Substitutions in a nanobody against a Clostridiaceae helix-turn-helix protein

The target was a helix-turn-helix protein from Clostridiaceae.

Target sequence: MVLVANTNEFNKLKKELGLNYSQLAQKIGVSRTQLWRVLNQQCVPGEQFITGFKIAFPNCEFEKFFLLQTLQQSDTQSTA

Starting nanobody sequence: EVQLVESGGGLVQPGRSLTLSCAASGFTFDISLMTWYRQAPGKQRELVAFITEDDYDYADSVKGRFTISRDNAKNSIYLQMNSLRPEDTALYYCAAQVLRTTSPPRITRYWGQGTQVTVSS

Backbone model:
């Protein structure tokens, strides 16, 4: 099982706070590139990301922002 | 079933423009994060641009030259590529993040087959 960022909740949070992606990354304590990779599922959020999120946003419900998922080989296929 | 179909690729000379299209079906399009990626031969797939319901952003290498847009009525996103360079040569992919309302909820990423852009004199 892996954690996956719920990008819709992150974008809603960013909009509510009036931040751009660079500022959101700074609040979490990661680079803009790392935020992009996590939000686009190019990498699993690591300890730095998760700890930074919890410190920056202690009142946010963790389970809304991070989904625990099994591997989904069949769910990722697209048809031609 | 989720389908993503890219089109608009081709062979063009440097400095010219192309518009890529991605038609989507089988999911709630207007709230999904949609992304353009590209992959040149022998290189890793890289993020080019993405668009959400309310926002968008670009990789630094294409900022000012490429524009992503979304048409929710047509369930489509577009990538306008201006001032094309040989280094923009790649297979361009459309991708979608789809939130499934299962218990528990899950996010699944779907990919199109890609459309080839070749910039060469």
């Amino acid at each position: 099982m892996v954690l996956v960022a719920n990008t819709n909740e992150f974008n809603k949070l960013k909009k509510e706070l009036g931040l751009n992606y660079s500022q959101l990354a700074q609040k979490i304590g990661v680079s803009r590139t790392q935020l992009w990779r996590v939000l686009n599922q190019q990498c699993v959020p690591g300890e730095q990301f998760i700890t930074g999120f919890k410190i920056a946003f202690p009142n946010c419900e963790f389970e809304k922002f991070f989904l625990l998922q099994t591997l989904q080989q069949s769910d990722t296929q697209s048809t031609a | 079933e989720v389908q993503l179909v890219e089109s608009g690729g081709g062979l063009v000379q440097p400095g010219r423009s192309l518009t890529l299209s991605c038609a989507a079906s089988g999911f709630t399009f207007d709230i999904s994060l949609m992304t353009w990626y590209r992959q040149a031969p022998g290189k890793q797939r890289e993020l080019v641009a993405f668009i959400t319901e309310d926002d968008y952003d670009y990789a630094d290498s294409v900022k000012g030259r490429f524009t992503i847009s979304r048409d929710n009525a047509k369930n489509s996103i577009y990538l306008q590529m201006n001032s094309l360079r040989p280094e923009d040569t790649a297979l361009y992919y459309c991708a979608a993040q789809v939130l499934r309302t299962t218990s528990p909820p899950r996010i699944t990423r779907y990919w199109g087959q890609g459309t080839q852009v070749t910039v060469s004199s």

All structures and binding outcomes described here were predicted by computer rather than measured.

The first mutant combined Ile107Val and Tyr110Gly in the nanobody's CDR3, and computed binding stayed about level. Ile107 had rested against target Val4, Asn6 and Leu67. The shorter valine met target Gln41 instead, but kept the backbone hydrogen bond to target Gln69, which needs no particular side chain. Tyr110 had only grazed the target, so glycine probably had little to lose. The starting design remained the incumbent, the best design so far and the parent of the next mutant.

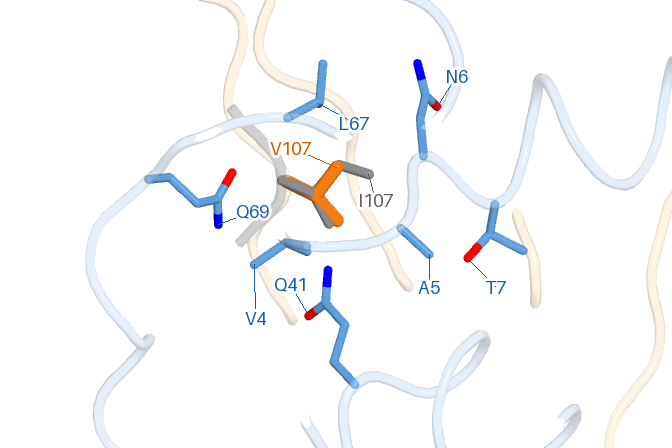
Ile107Val is shown with the old side chain in gray, the new one in orange and target residues, including Val4, Gln41 and Gln69, in blue. These views use one predicted model apiece and draw its polar contacts as dashes; a bond that most other predictions lack is treated as absent in the text.

Thr108Leu and Arg109Leu, also in CDR3, together were predicted to boost binding. Arg109 gave up a hydrogen bond to the backbone of target Asn40, and neither leucine made firm contact. Elsewhere, binder Ala59 settled against target Trp36 while binder Leu33 eased away from target Thr7. These shifts did not clearly explain the gain, and neither substitution could be credited alone. Both were carried forward in the new incumbent.

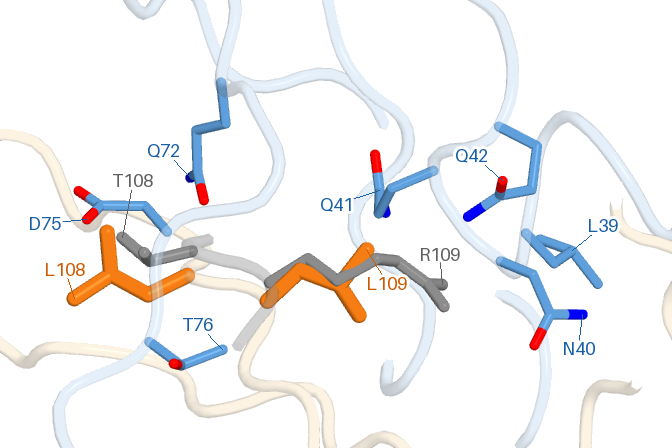
Thr108Leu and Arg109Leu are shown near target Asn40, Gln41, Gln42 and Gln72.

With Gln97Tyr in CDR3, computed binding went down sharply. The glutamine had hydrogen bonded to target Thr7, Gln41 and the backbone of Leu39, whereas the mutant could not be placed reliably on the target. An amide can donate and accept hydrogen bonds within a small space, an arrangement that a bulky aromatic ring probably could not reproduce. Gln97 was kept.

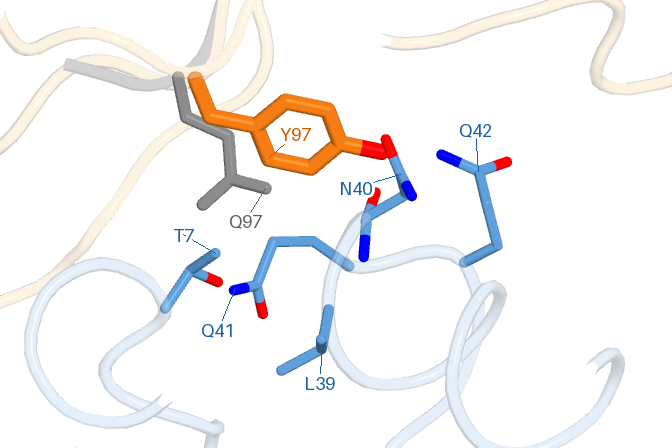
Gln97Tyr is laid onto the incumbent's pose beside target Thr7, Leu39 and Gln41.

Phe50His in CDR2 was predicted to diminish binding greatly. Phe50 had lain against target Tyr21 and Trp36, and with histidine no dependable complex emerged. Those aromatic target residues likely favored a nonpolar ring over a smaller, more polar one. The incumbent stood.

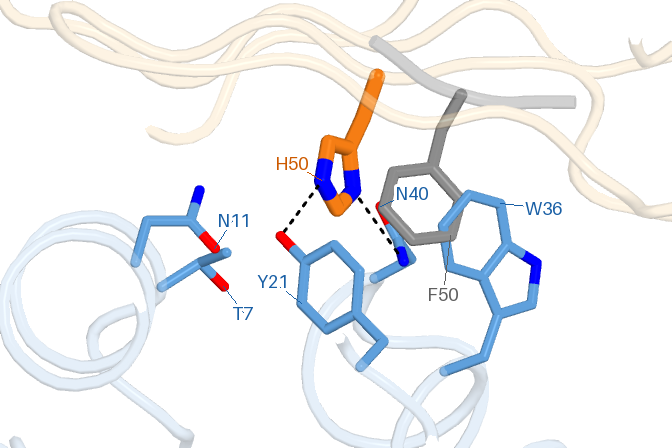
Phe50His is shown with target Tyr21, Trp36 and Asn40.

The CDR2 substitution Asp55Leu sent computed binding far down. The aspartate had formed a salt bridge with target Lys14 and leaned on target Tyr21, while the mutant's position on the target was uncertain. Leucine has a similar branched shape but no charge, which suggested that pairing with the lysine mattered. Asp55 stayed.

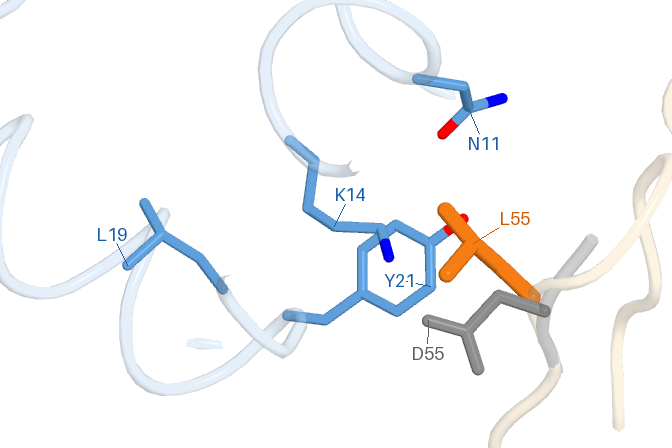
Asp55Leu is overlaid on the incumbent's pose near target Lys14 and Tyr21.

Leu33Gly in CDR1 also brought a steep fall in computed binding. In the incumbent, Leu33 only brushed target Thr7, Asn11, Leu39 and Asn40, yet the mutant had no trustworthy bound structure. Such light contacts did not account for so large a loss. Glycine may have loosened the loop or left a gap beside other interface residues, and the leucine was retained.

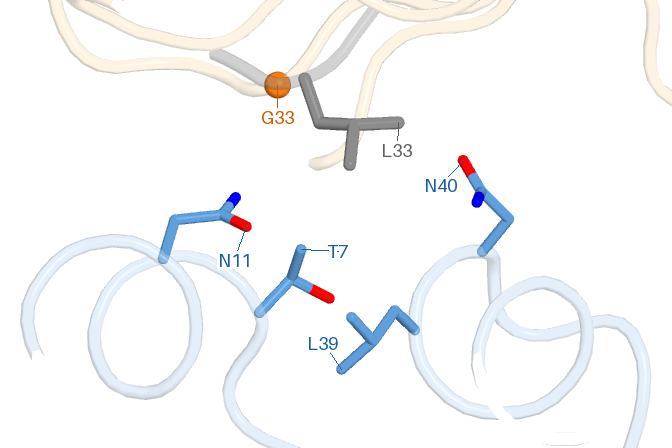
Leu33Gly is shown near target Thr7, Asn11, Leu39 and Asn40.

Back in CDR3, Gln97Ala was predicted to diminish binding, though less than tyrosine had. Alanine lost the hydrogen bonds to target Thr7, Leu39 and Gln41 and scarcely reached the last of these. Binder Leu33 drew closer to target Thr7 and Asn40, while binder Ala59 left target Trp36. With a larger and a smaller residue both faring worse, the position appeared to need glutamine's reach and polar tip. The incumbent was unchanged.

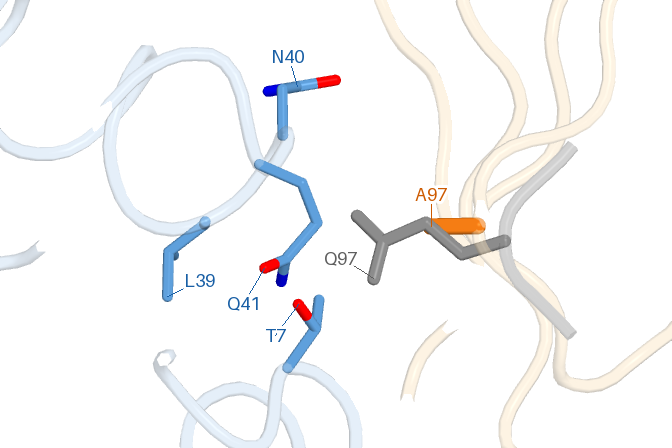
Gln97Ala is shown with target Thr7, Leu39, Asn40 and Gln41.

With Tyr58Ile in CDR2, computed binding went up. Old and new residues alike hydrogen bonded to target Arg32 through their backbone, and the only other change was that binder Tyr110 lost contact with target Thr76. The contacts therefore left the gain unexplained, although a beta-branched residue might have steadied the local backbone. This mutant became the incumbent.

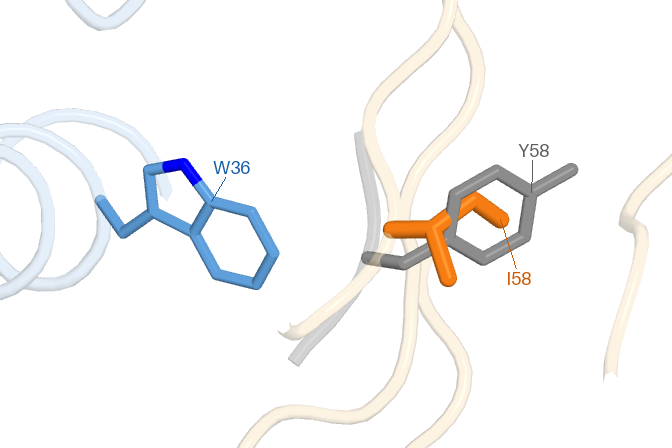
Tyr58Ile is shown beside target Trp36.

Arg106Trp in CDR3 lowered computed binding by a wide margin. Arg106 had hydrogen bonded to target Thr70, and the tryptophan mutant found no convincing placement. A broad, rigid indole may have been hard to accommodate where a flexible side chain had fitted. The substitution was dropped.

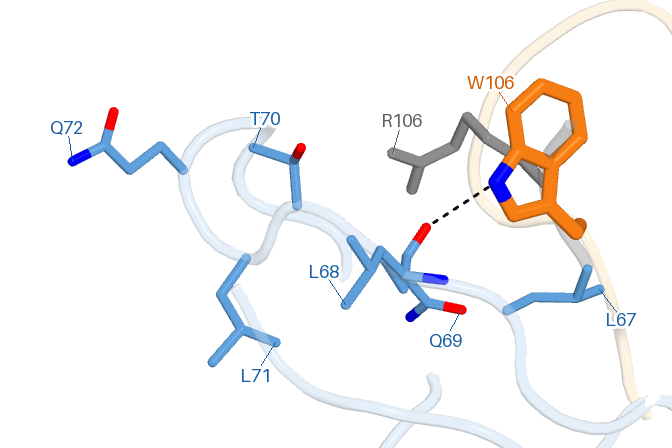
Arg106Trp is shown along the target stretch from Leu67 to Gln72.

The next mutant paired Asp57Leu in CDR2 with Leu109Gln in CDR3, and was predicted to diminish binding severely. Leu57 still lay against target Tyr21 and Trp36 and touched Arg32, but lacked the aspartate's salt bridge to that arginine and its hydrogen bond to the tryptophan. Position 109 remained in faint contact, while binder Gln97 lost its hold on target Gln41. Removing the charge was a plausible cause, but the two substitutions were not tested separately. Neither was kept.

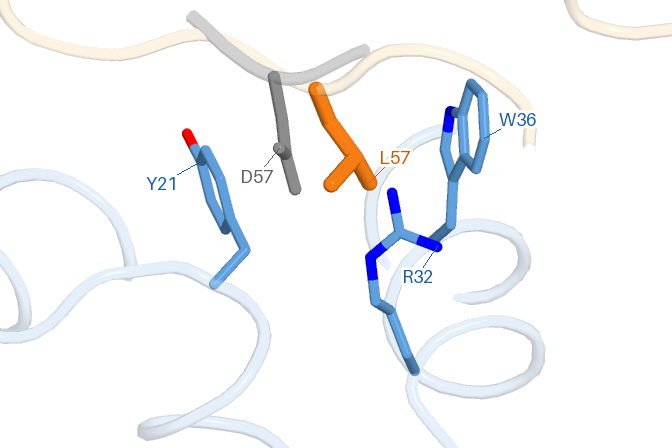
Asp57Leu is shown with target Tyr21, Arg32 and Trp36.

After Tyr56Val in CDR2, computed binding went down steeply. The tyrosine had only skimmed target Tyr21, and valine made no lasting contact, so the interface offered little explanation. The ring may instead have supported the shape of the loop between binder Asp55 and Asp57. Tyr56 remained.

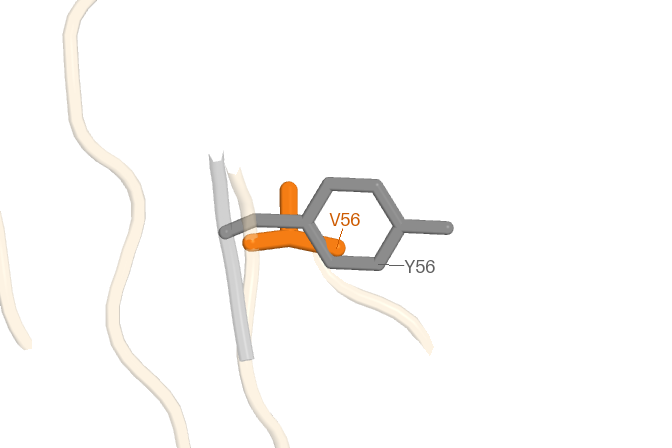
Tyr56Val is shown with no target residue close enough to be drawn.

Thr35Arg in CDR1 produced a large drop in predicted binding. Threonine had hydrogen bonded to target Asn40, whereas arginine lay along that residue and bonded to target Gln41. Some new packing appeared nearby, but hydrogen bonds were lost from binder Tyr37 and Arg45 to target Gln42, and from binder Asp57 to target Trp36. The long side chain seemed to disturb a polar network that the short one fitted, and the incumbent held.

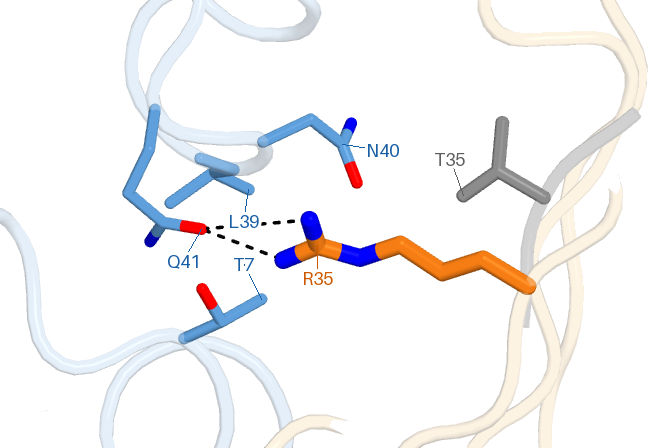
Thr35Arg is shown near target Leu39, Asn40 and Gln41.

Thr52Trp in CDR2 was predicted to diminish binding. Threonine had touched target Asn11, and tryptophan spread further onto target Phe10, Lys14, Tyr21 and Leu39. Binder Glu53 gained contacts too. However, the salt bridge from binder Asp54 to target Lys15 disappeared, as did framework contacts from Arg45 to target Gln42 and Leu47 to target Asn40. Making room for the ring apparently cost more than its packing returned, so Thr52 stayed.

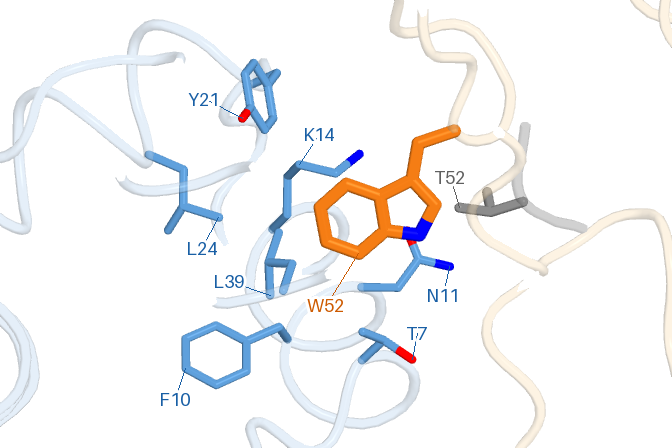
Thr52Trp is shown among target Phe10, Asn11, Lys14, Tyr21 and Leu39.

Arg106Ile and Leu108Val, made together in CDR3, left computed binding essentially unchanged. Ile106 exchanged the hydrogen bond to target Thr70 for packing against target Gln69, and Val108 drew back from target Gln72. Binder Phe50 and Leu109 gained contact with target Asn40 and Gln41, respectively. Arginine thus looked dispensable in this pairing, hinting that tryptophan's earlier difficulty was its bulk. The incumbent was retained.

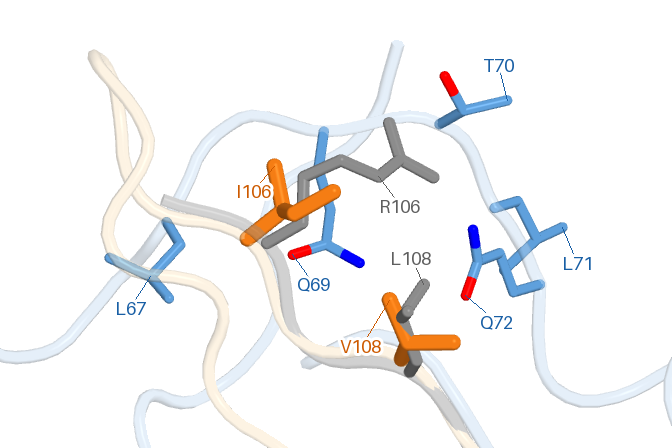
Arg106Ile and Leu108Val are shown with target Gln69, Thr70 and Gln72.

With Asp54Ile in CDR2, computed binding went down. Isoleucine still rested against target Lys15 but could not form the aspartate's salt bridge, and binder Arg45 lost its hydrogen bond to target Gln42. Touching the lysine was apparently no substitute for complementing its charge. Asp54 was kept.

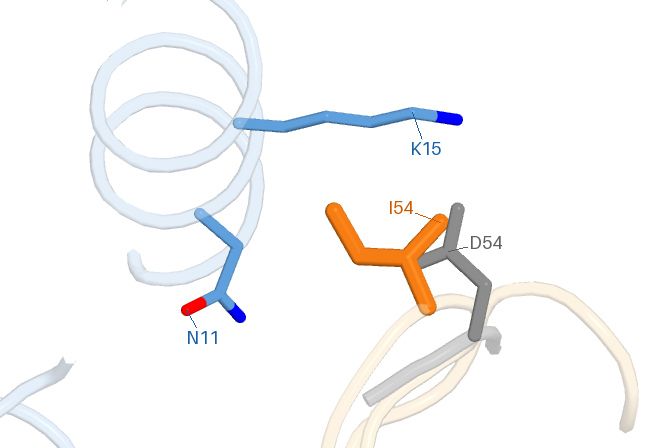
Asp54Ile is shown beside target Asn11 and Lys15.

Ser32Ile in CDR1 was predicted to boost binding. Serine had made no persistent contact, whereas isoleucine reached Thr7 and Asn8 on a target helix. Binder Leu99 also came to rest on target Asn8, although binder Ile107 parted from target Leu67. The larger nonpolar side chain probably covered surface that had been left unused. It was carried forward in the new incumbent.

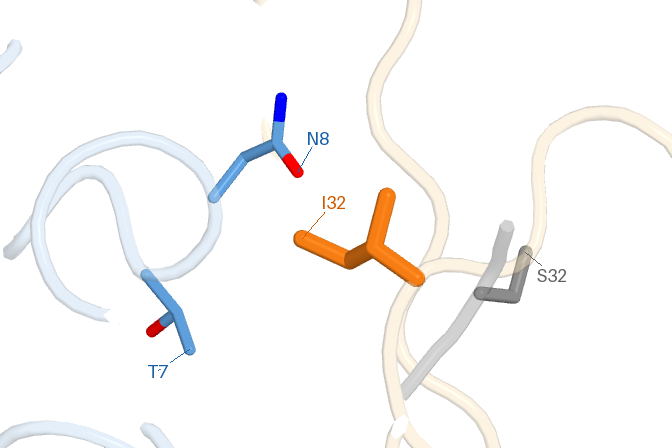
Ser32Ile is shown with target Thr7 and Asn8.

Leu109Ile in CDR3 made no appreciable difference to computed binding. Leucine had lightly touched the target around Asn40, Gln41 and Gln42, and isoleucine sat more firmly against that Gln41. Being alike in size and nonpolar character, the two seemed interchangeable here. Leu109 stayed.

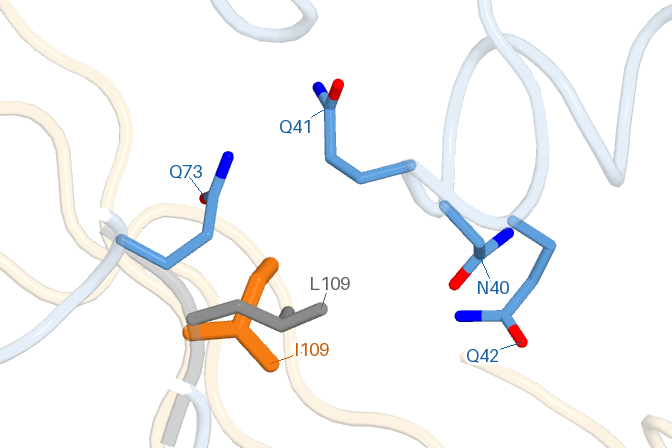
Leu109Ile is shown near target Asn40, Gln41 and Gln42.

With Leu99Tyr in CDR3, predicted binding held about steady. Tyrosine preserved the contact with target Asn8 and extended to target Asn6, while binder Arg106 lost a hydrogen bond to target Thr70. The changes may have offset each other, or each may have mattered little. The substitution was not adopted.

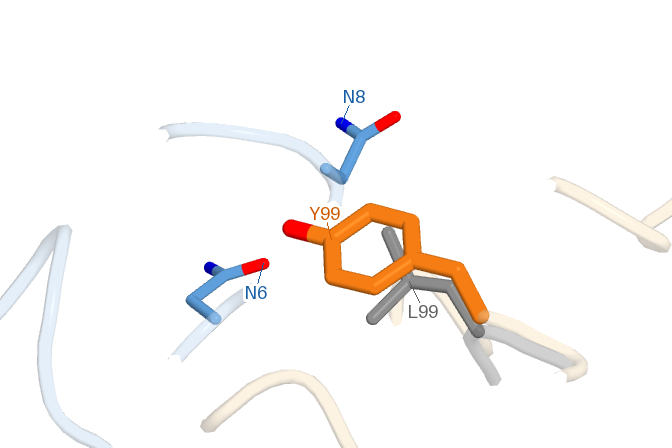
Leu99Tyr is shown beside target Asn6 and Asn8.

The best design overall carried Ser32Ile, Tyr58Ile, Thr108Leu and Arg109Leu. Its computed binding was far above that of the starting nanobody, and its interface was predicted with confidence.

Final nanobody sequence: EVQLVESGGGLVQPGRSLTLSCAASGFTFDIILMTWYRQAPGKQRELVAFITEDDYDIADSVKGRFTISRDNAKNSIYLQMNSLRPEDTALYYCAAQVLRTTSPPRILLYWGQGTQVTVSS

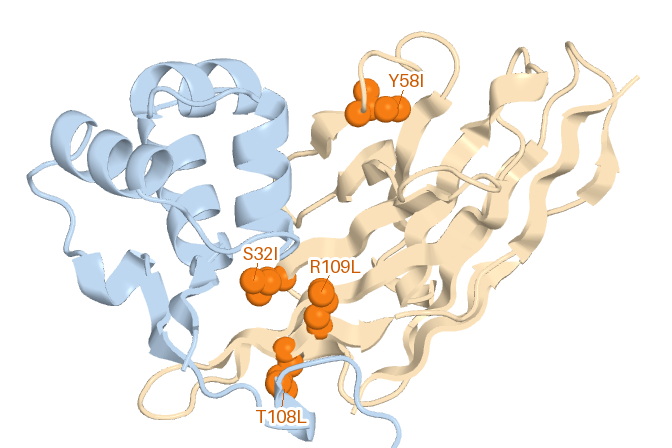
The whole final complex is shown with the target in pale blue, the binder in pale orange and the side chains that differ from the start as orange spheres.

Against this target, the predictions favored a CDR2 that was both acidic and aromatic. Binder Asp54, Asp55 and Asp57 paired with target Lys15, Lys14 and Arg32, respectively, while binder Phe50 covered target Tyr21 and Trp36. Around target Leu39 to Gln42, they favored polar side chains of fitting length, notably binder Thr35 and Gln97, accompanied by hydrogen bonds from framework Tyr37 and Arg45.

Medium-sized nonpolar residues were preferred at other binder positions: isoleucine at 32 against target Thr7 and Asn8, isoleucine at 58, and the leucines introduced together at 108 and 109. Much of CDR3 beyond Gln97 tolerated some change. The predictions argued against replacing the CDR2 aspartates with nonpolar residues, putting histidine at 50, introducing bulky residues at 35, 52, 97 or 106, and shortening Gln97. They also favored keeping binder Leu33 and Tyr56, where smaller residues sharply reduced computed binding even though the originals hardly met the target.